The target is the flagellar protein FliT from Oceanospirillaceae.

Target sequence: MAALSISQASELIWELNQTLEDAYWEASSMEEKDRIFNLIQLMMGEYMELLKVSVQDHHYDYEVISTSQEVLLQVMKDLQHAQMSIPRRQRTSVRLASLLNRLTAHMTAP

Starting minibinder sequence: MSPEEKEELAEEIEEQIEAAQESLRGSRELREALRAAEAEEEDDDDEDDDDEEAAEEEAEELRERIREKFMEIMSQLMEIFQIYIELAQ

Every structure and effect described here comes from computational prediction, and no binding was measured.

## Variant 1: positions 70 and 84

The binder changes F70->V and Y84->A make the modelled interaction far weaker, and both are discarded. In the starting design, F70 sits among the target's E21, Y24, W25, F37 and I40, while Y84, further along helix 2, rests on the target's S54 and V55. The variant has no reliable pose. Removing both rings probably costs too much buried surface, though their shares cannot be separated.

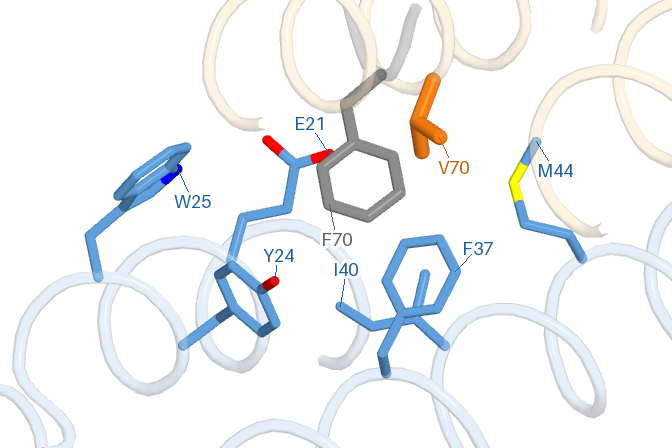
F70->V near the target's Y24, W25 and F37, with the old side chain gray, the new one orange and target residues blue. Each close-up shows one of several predicted models, with close polar atoms joined by dashes; the text follows the consensus of the predictions, so the two can differ.

## Variant 2: positions 31 and 35

With R31->Y and R35->K in helix 1, predicted affinity is higher, and this becomes the best design so far. Both arginines formed salt bridges with the target's D34, and R31 also contacted its F37 and N38. Y31 hydrogen-bonds to D34's side chain and backbone and lies against the target's Y24, M30 and F37. K35 keeps a salt bridge to D34 and adds M30, while the binder's R28 takes over the bond to N38. The pair seems to add nonpolar contact while keeping the polar groups satisfied.

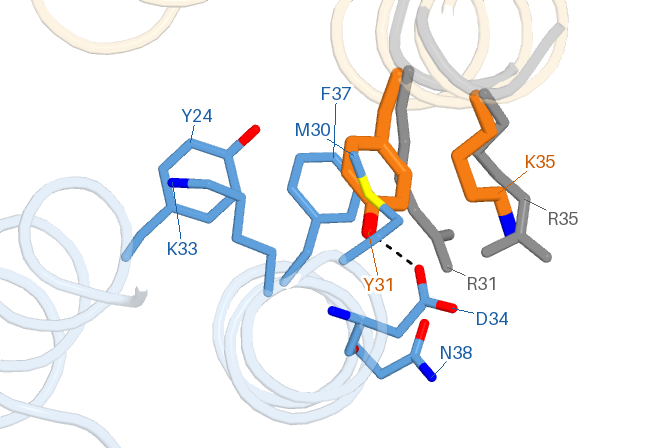
R31->Y and R35->K with the target's Y24, M30, D34 and F37.

## Variant 3: position 28

R28->W sends computed binding sharply down and is dropped. The binder's arginine lay against the target's F37 and Q41 and hydrogen-bonded to its N38. Tryptophan retains only F37. This partly polar site probably suits a flexible hydrogen-bond donor better than a rigid, bulky ring.

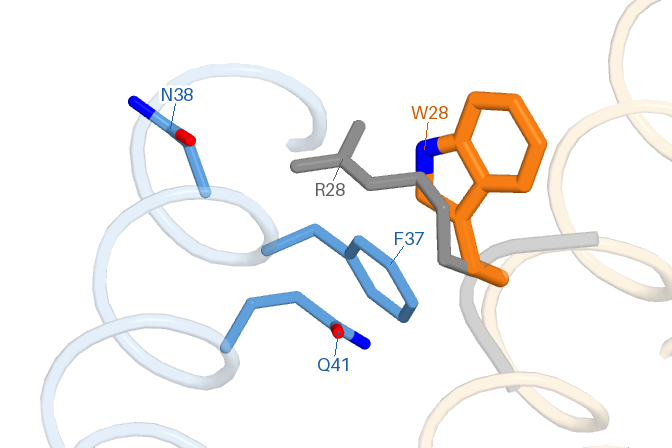
R28->W with the target's F37, N38 and Q41.

## Variant 4: position 20

The A20->N variant ranks worse, so alanine stays. Either residue touches the target's M48, but a methionine offers little to asparagine's polar amide. Elsewhere, the binder's F81 gains the target's L51, while its R28, F70 and L77 lose the target's Q41, W25 and W14, respectively. The larger side chain may disturb how the helices settle.

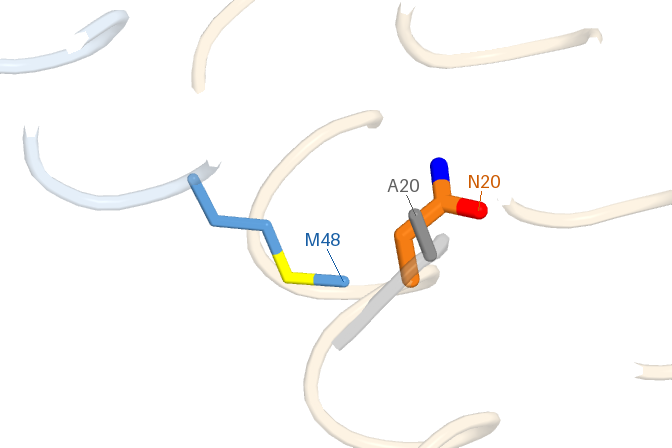
A20->N beside the target's M48.

## Variant 5: positions 13, 63 and 74

Combining I13->W, R63->F and M74->V is predicted to weaken binding greatly, and none is kept. The binder's I13 touched the target's V55, R63 grazed its W25, and M74 spanned its W14, Q18 and M44. Valine has less reach than methionine, and the new rings need room, but without a dependable pose the cause remains open.

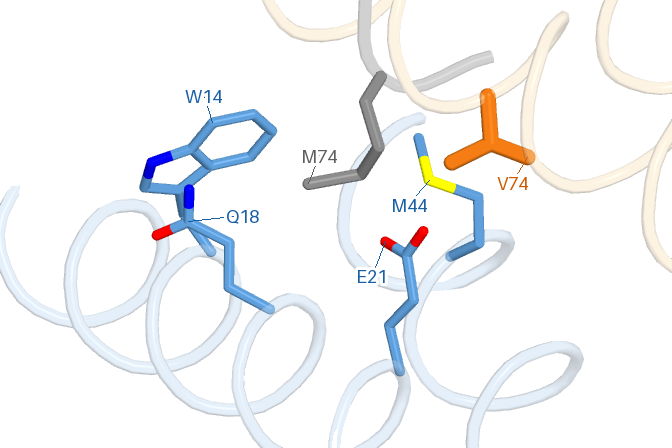
M74->V with the target's W14, Q18 and M44.

## Variant 6: positions 17, 21 and 67

I17->V, Q21->M and R67->K leave predicted affinity about level, so the best design so far stands. Binder position 17 keeps the target's K52 and trades L51 for M48. M21 stays on the target's M48 but cannot make glutamine's hydrogen bond to E49, and K67 rests on the target's W25 as arginine did. These replacements of broadly similar size appear tolerable as a set.

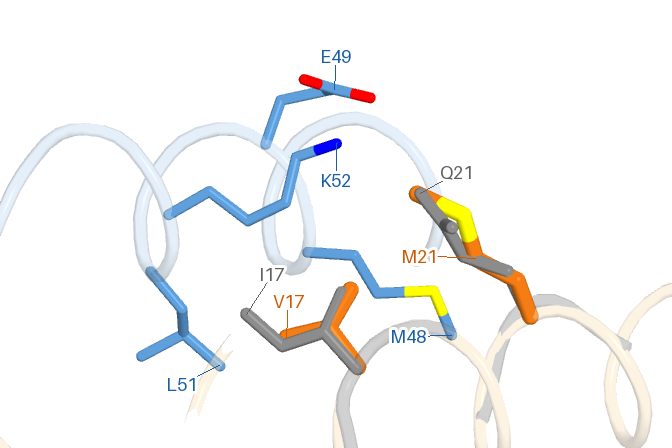
I17->V and Q21->M with the target's M48, E49, L51 and K52.

## Variant 7: position 74

After M74->L, the modelled interaction gets weaker, and the change is set aside. The binder's methionine reached the target's W14, Q18 and M44, whereas leucine touches only W14. Both are hydrophobic, so the likely difference is shape: a long, unbranched chain extends where a branched one falls short.

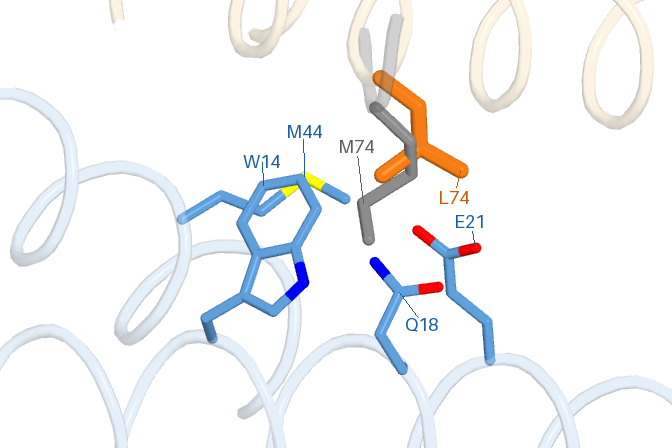
M74->L with the target's W14, Q18 and M44.

## Variant 8: positions 24, 28 and 81

The variant carrying L24->H, R28->E and F81->Q ranks far worse and is not kept. The binder's L24 lay on the target's Q41, M44 and M48, R28 engaged its F37, N38 and Q41, and F81 brushed its Y47 and L51. No trustworthy pose emerges. Glutamate lacks arginine's hydrogen-bond donors, and the other changes reduce hydrophobicity, so any of them could contribute.

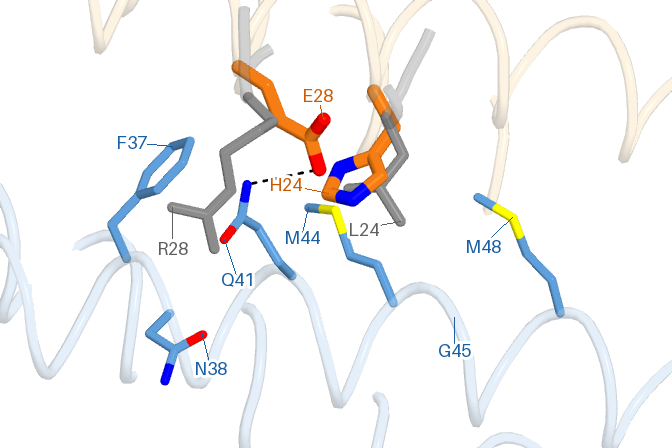
L24->H and R28->E with the target's F37, N38, Q41, M44 and M48.

## Variant 9: positions 17, 67 and 77

Computed binding goes down steeply with I17->L, R67->Y and L77->K, and all are discarded. L17 adds the target's M48 to its L51 and K52 contacts. Y67 stays on the target's W25, though the binder's I66 loses it. L77 fitted among the target's W14, Y47 and M48, but lysine keeps only W14. A charge in this hydrophobic patch is a plausible cause, although it is not tested alone.

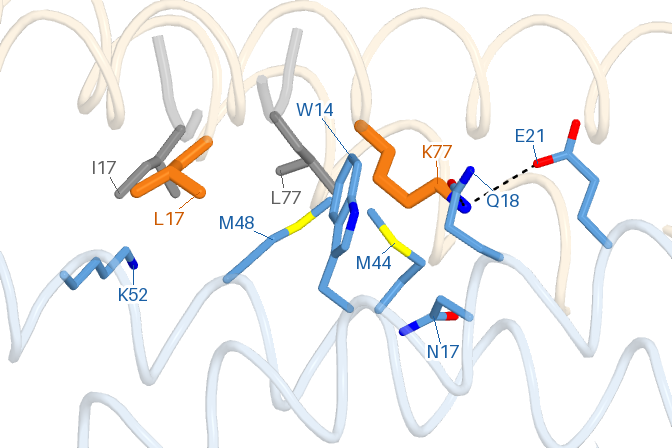
L77->K and I17->L with the target's W14, M44, M48 and K52.

## Variant 10: position 10

A10->L is predicted to strengthen binding and joins the best design so far. Alanine, early in helix 1, scarcely reached the target's V55, while leucine settles against it. The target's L51 also exchanges the binder's I17 for F81. The larger side chain probably extends hydrophobic cover at the edge of the interface.

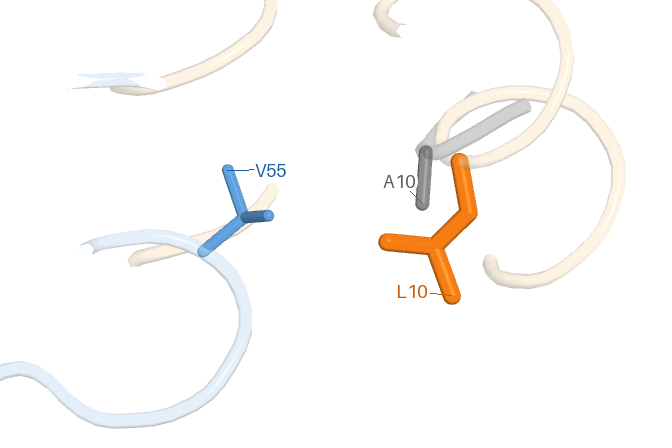
A10->L beside the target's V55.

## Variant 11: position 84

Y84->E makes little difference to computed binding, so tyrosine remains. The binder's ring lay on the target's L51, S54 and V55. Glutamate keeps L51 and V55 and hydrogen-bonds to S54. Elsewhere, the target's L51 switches back from the binder's F81 to I17, and the binder's M74 loses the target's M44. The new hydrogen bond may offset the lost packing.

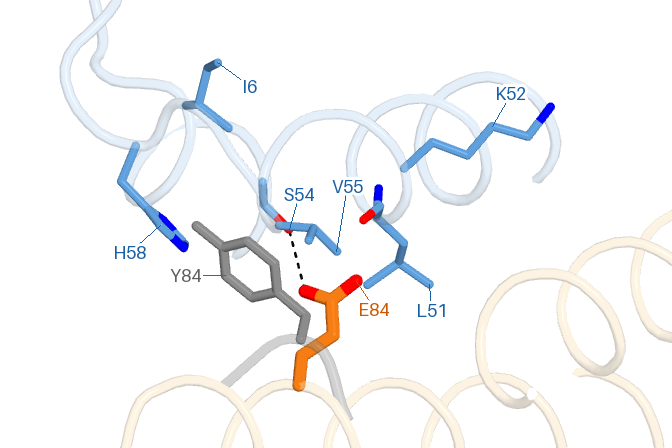
Y84->E with the target's L51, S54 and V55.

## Variant 12: position 17

Predicted affinity is much lower with I17->W, which is dropped. Isoleucine touched the target's K52, and tryptophan also reaches its M48 and E49. However, the binder's Q21 loses its hydrogen bond to E49, and L24 loses M48. The big ring probably crowds its neighbours, showing that a side chain can touch more of the target and still fit less well.

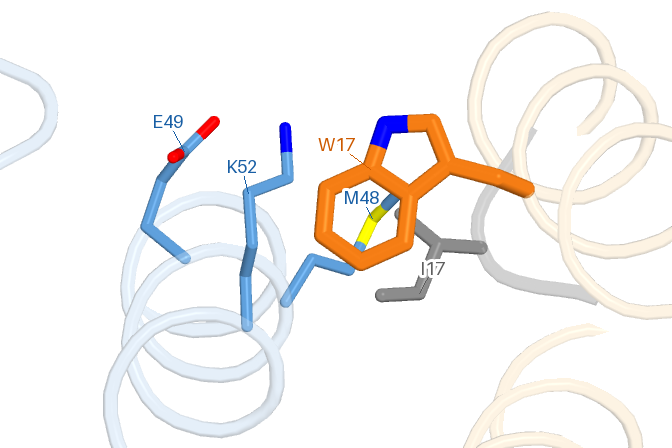
I17->W with the target's M48, E49 and K52.

## Variant 13: positions 24, 66 and 70

L24->N, I66->V and F70->M together make the modelled interaction much weaker, and the best design so far is unchanged. N24 keeps a backbone hydrogen bond to the target's Q41 and still touches M44 and M48, but no longer packs against Q41. V66 remains on the target's W25, and M70 keeps phenylalanine's partners except the target's I40. The binder's I13 and R28 gain a contact with the target's V55 and a hydrogen bond to its Q41, respectively. These modest shifts do not explain so large a drop.

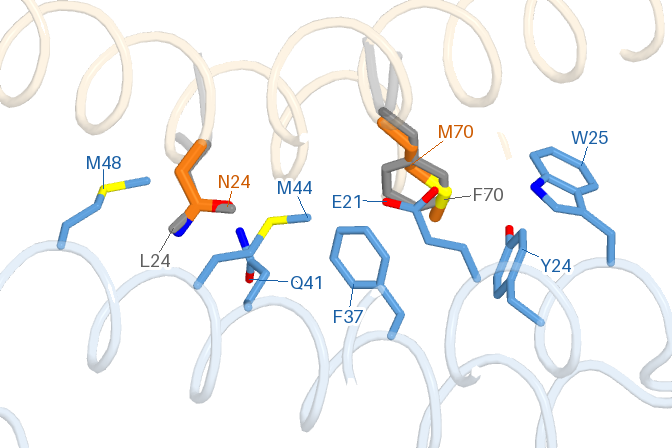
F70->M and L24->N with the target's Y24, W25, F37, Q41 and M44.

## Variant 14: positions 73, 80 and 81

The set I73->F, I80->V and F81->L ranks much worse and is left behind. The binder's I73 touched the target's M44, while I80 and F81 met its L51. The variant cannot be placed with confidence. All the replacements are hydrophobic, which suggests that this stretch of helix 2 depends on shape as well as chemistry.

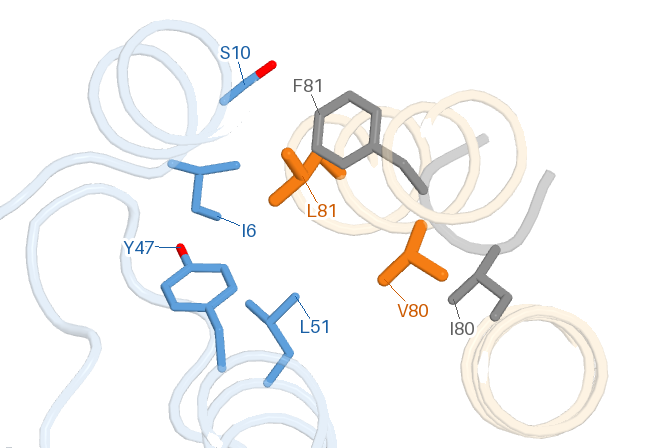
F81->L and I80->V near the target's Y47 and L51.

## Variant 15: positions 70 and 80

With F70->A and I80->Y, computed binding falls a long way, and neither is kept. The binder adopts a different pose. Of the target residues that surrounded F70, alanine touches only F37, and Y80 finds no lasting partner where isoleucine had the target's L51. Emptying the aromatic pocket may unseat the binder, though the bulkier tyrosine could also contribute.

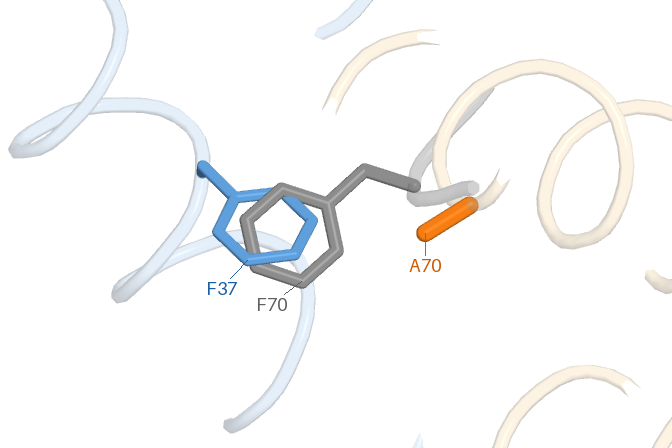
F70->A near the target's F37, with the old binder laid onto the new pose.

## Variant 16: positions 13, 24 and 74

The variant with I13->F, L24->K and M74->K has higher predicted affinity and becomes the best design so far. I13 only skimmed the target's V55, whereas phenylalanine covers its L51, K52 and V55. K24 gives up the target's M48 but retains M44 and Q41, including the backbone hydrogen bond. K74 loses the target's N17 and M44, stays on W14 and Q18, and adds a hydrogen bond to Q18.

Lysine's long carbon chain can pack while its charged tip stays in a polar setting, which may suit both sites. The gain belongs to the set, and comes despite the binder's Q21, R28 and I80 losing contacts with the target's E49, Q41 and L51, respectively.

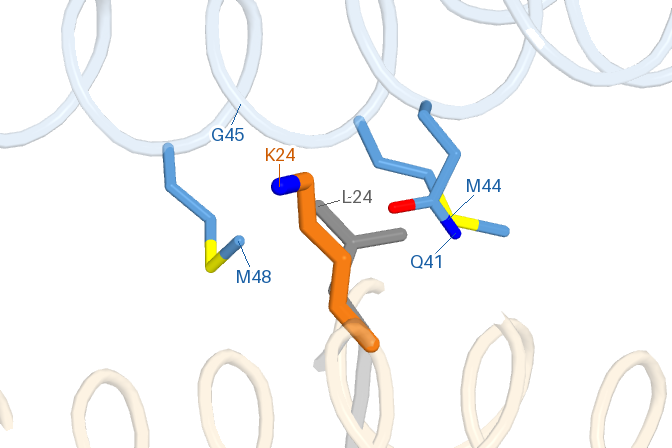
L24->K with the target's Q41, M44 and M48.

## Variant 17: positions 24 and 70

K24->R with F70->M ranks about the same, and neither is carried forward. R24 keeps lysine's contacts and adds a hydrogen bond to the backbone of the target's Q41, which the binder's R28 also touches again. M70 holds the target's E21, Y24, W25 and F37 but loses I40 and M44. Methionine appears to fill much of this pocket, although arginine may be masking a cost.

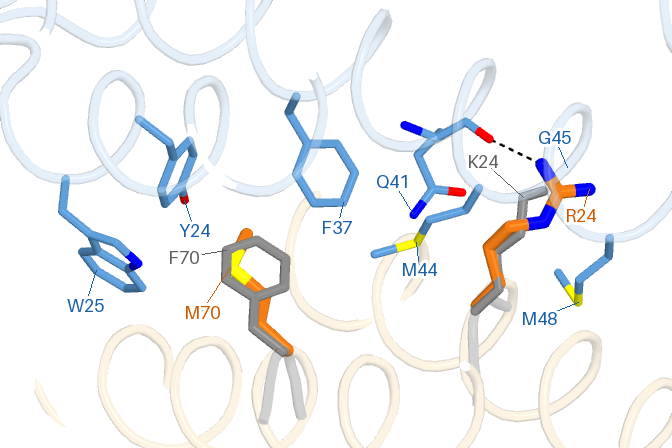
F70->M and K24->R with the target's Y24, W25, F37, Q41 and M44.

## What the predictions favor

Variant 16 is the best design overall, carrying A10->L, I13->F, L24->K, R31->Y, R35->K and M74->K. Its predicted binding is far stronger than the starting design's, and its interface is modelled with confidence.

Final sequence: MSPEEKEELLEEFEEQIEAAQESKRGSRELYEALKAAEAEEEDDDDEDDDDEEAAEEEAEELRERIREKFMEIKSQLMEIFQIYIELAQ

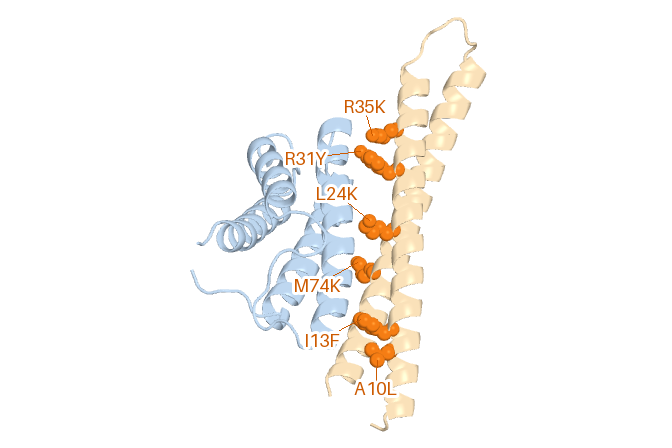
The final complex, with the target pale blue, the binder pale orange and side chains that differ from the start as orange spheres.

On binder helix 2, the predictions favor a large hydrophobic residue at 70, against the target's Y24, W25 and F37, and leucine at 77, among its W14, Y47 and M48. Position 74 seems to need a long, unbranched chain that reaches the target's Q18. Position 84 accepts tyrosine or glutamate.

On helix 1, they favor larger hydrophobic residues at 10 and 13, near the target's V55, although L10 is no longer a clear contact in the final model. Position 17 suits a medium aliphatic residue and 20 a small one, while 24 accepts leucine, lysine or arginine along the target's Q41 and M44. R28 pairs with the target's N38, and Y31 and K35 combine packing on its M30 with polar bonds to its D34.

The predictions argue against tryptophan at binder positions 17 or 28, asparagine at 20 and leucine at 74. On evidence from combined changes only, they also discourage small residues at 70, a charge at 77, and reshaping 73, 80 and 81 together.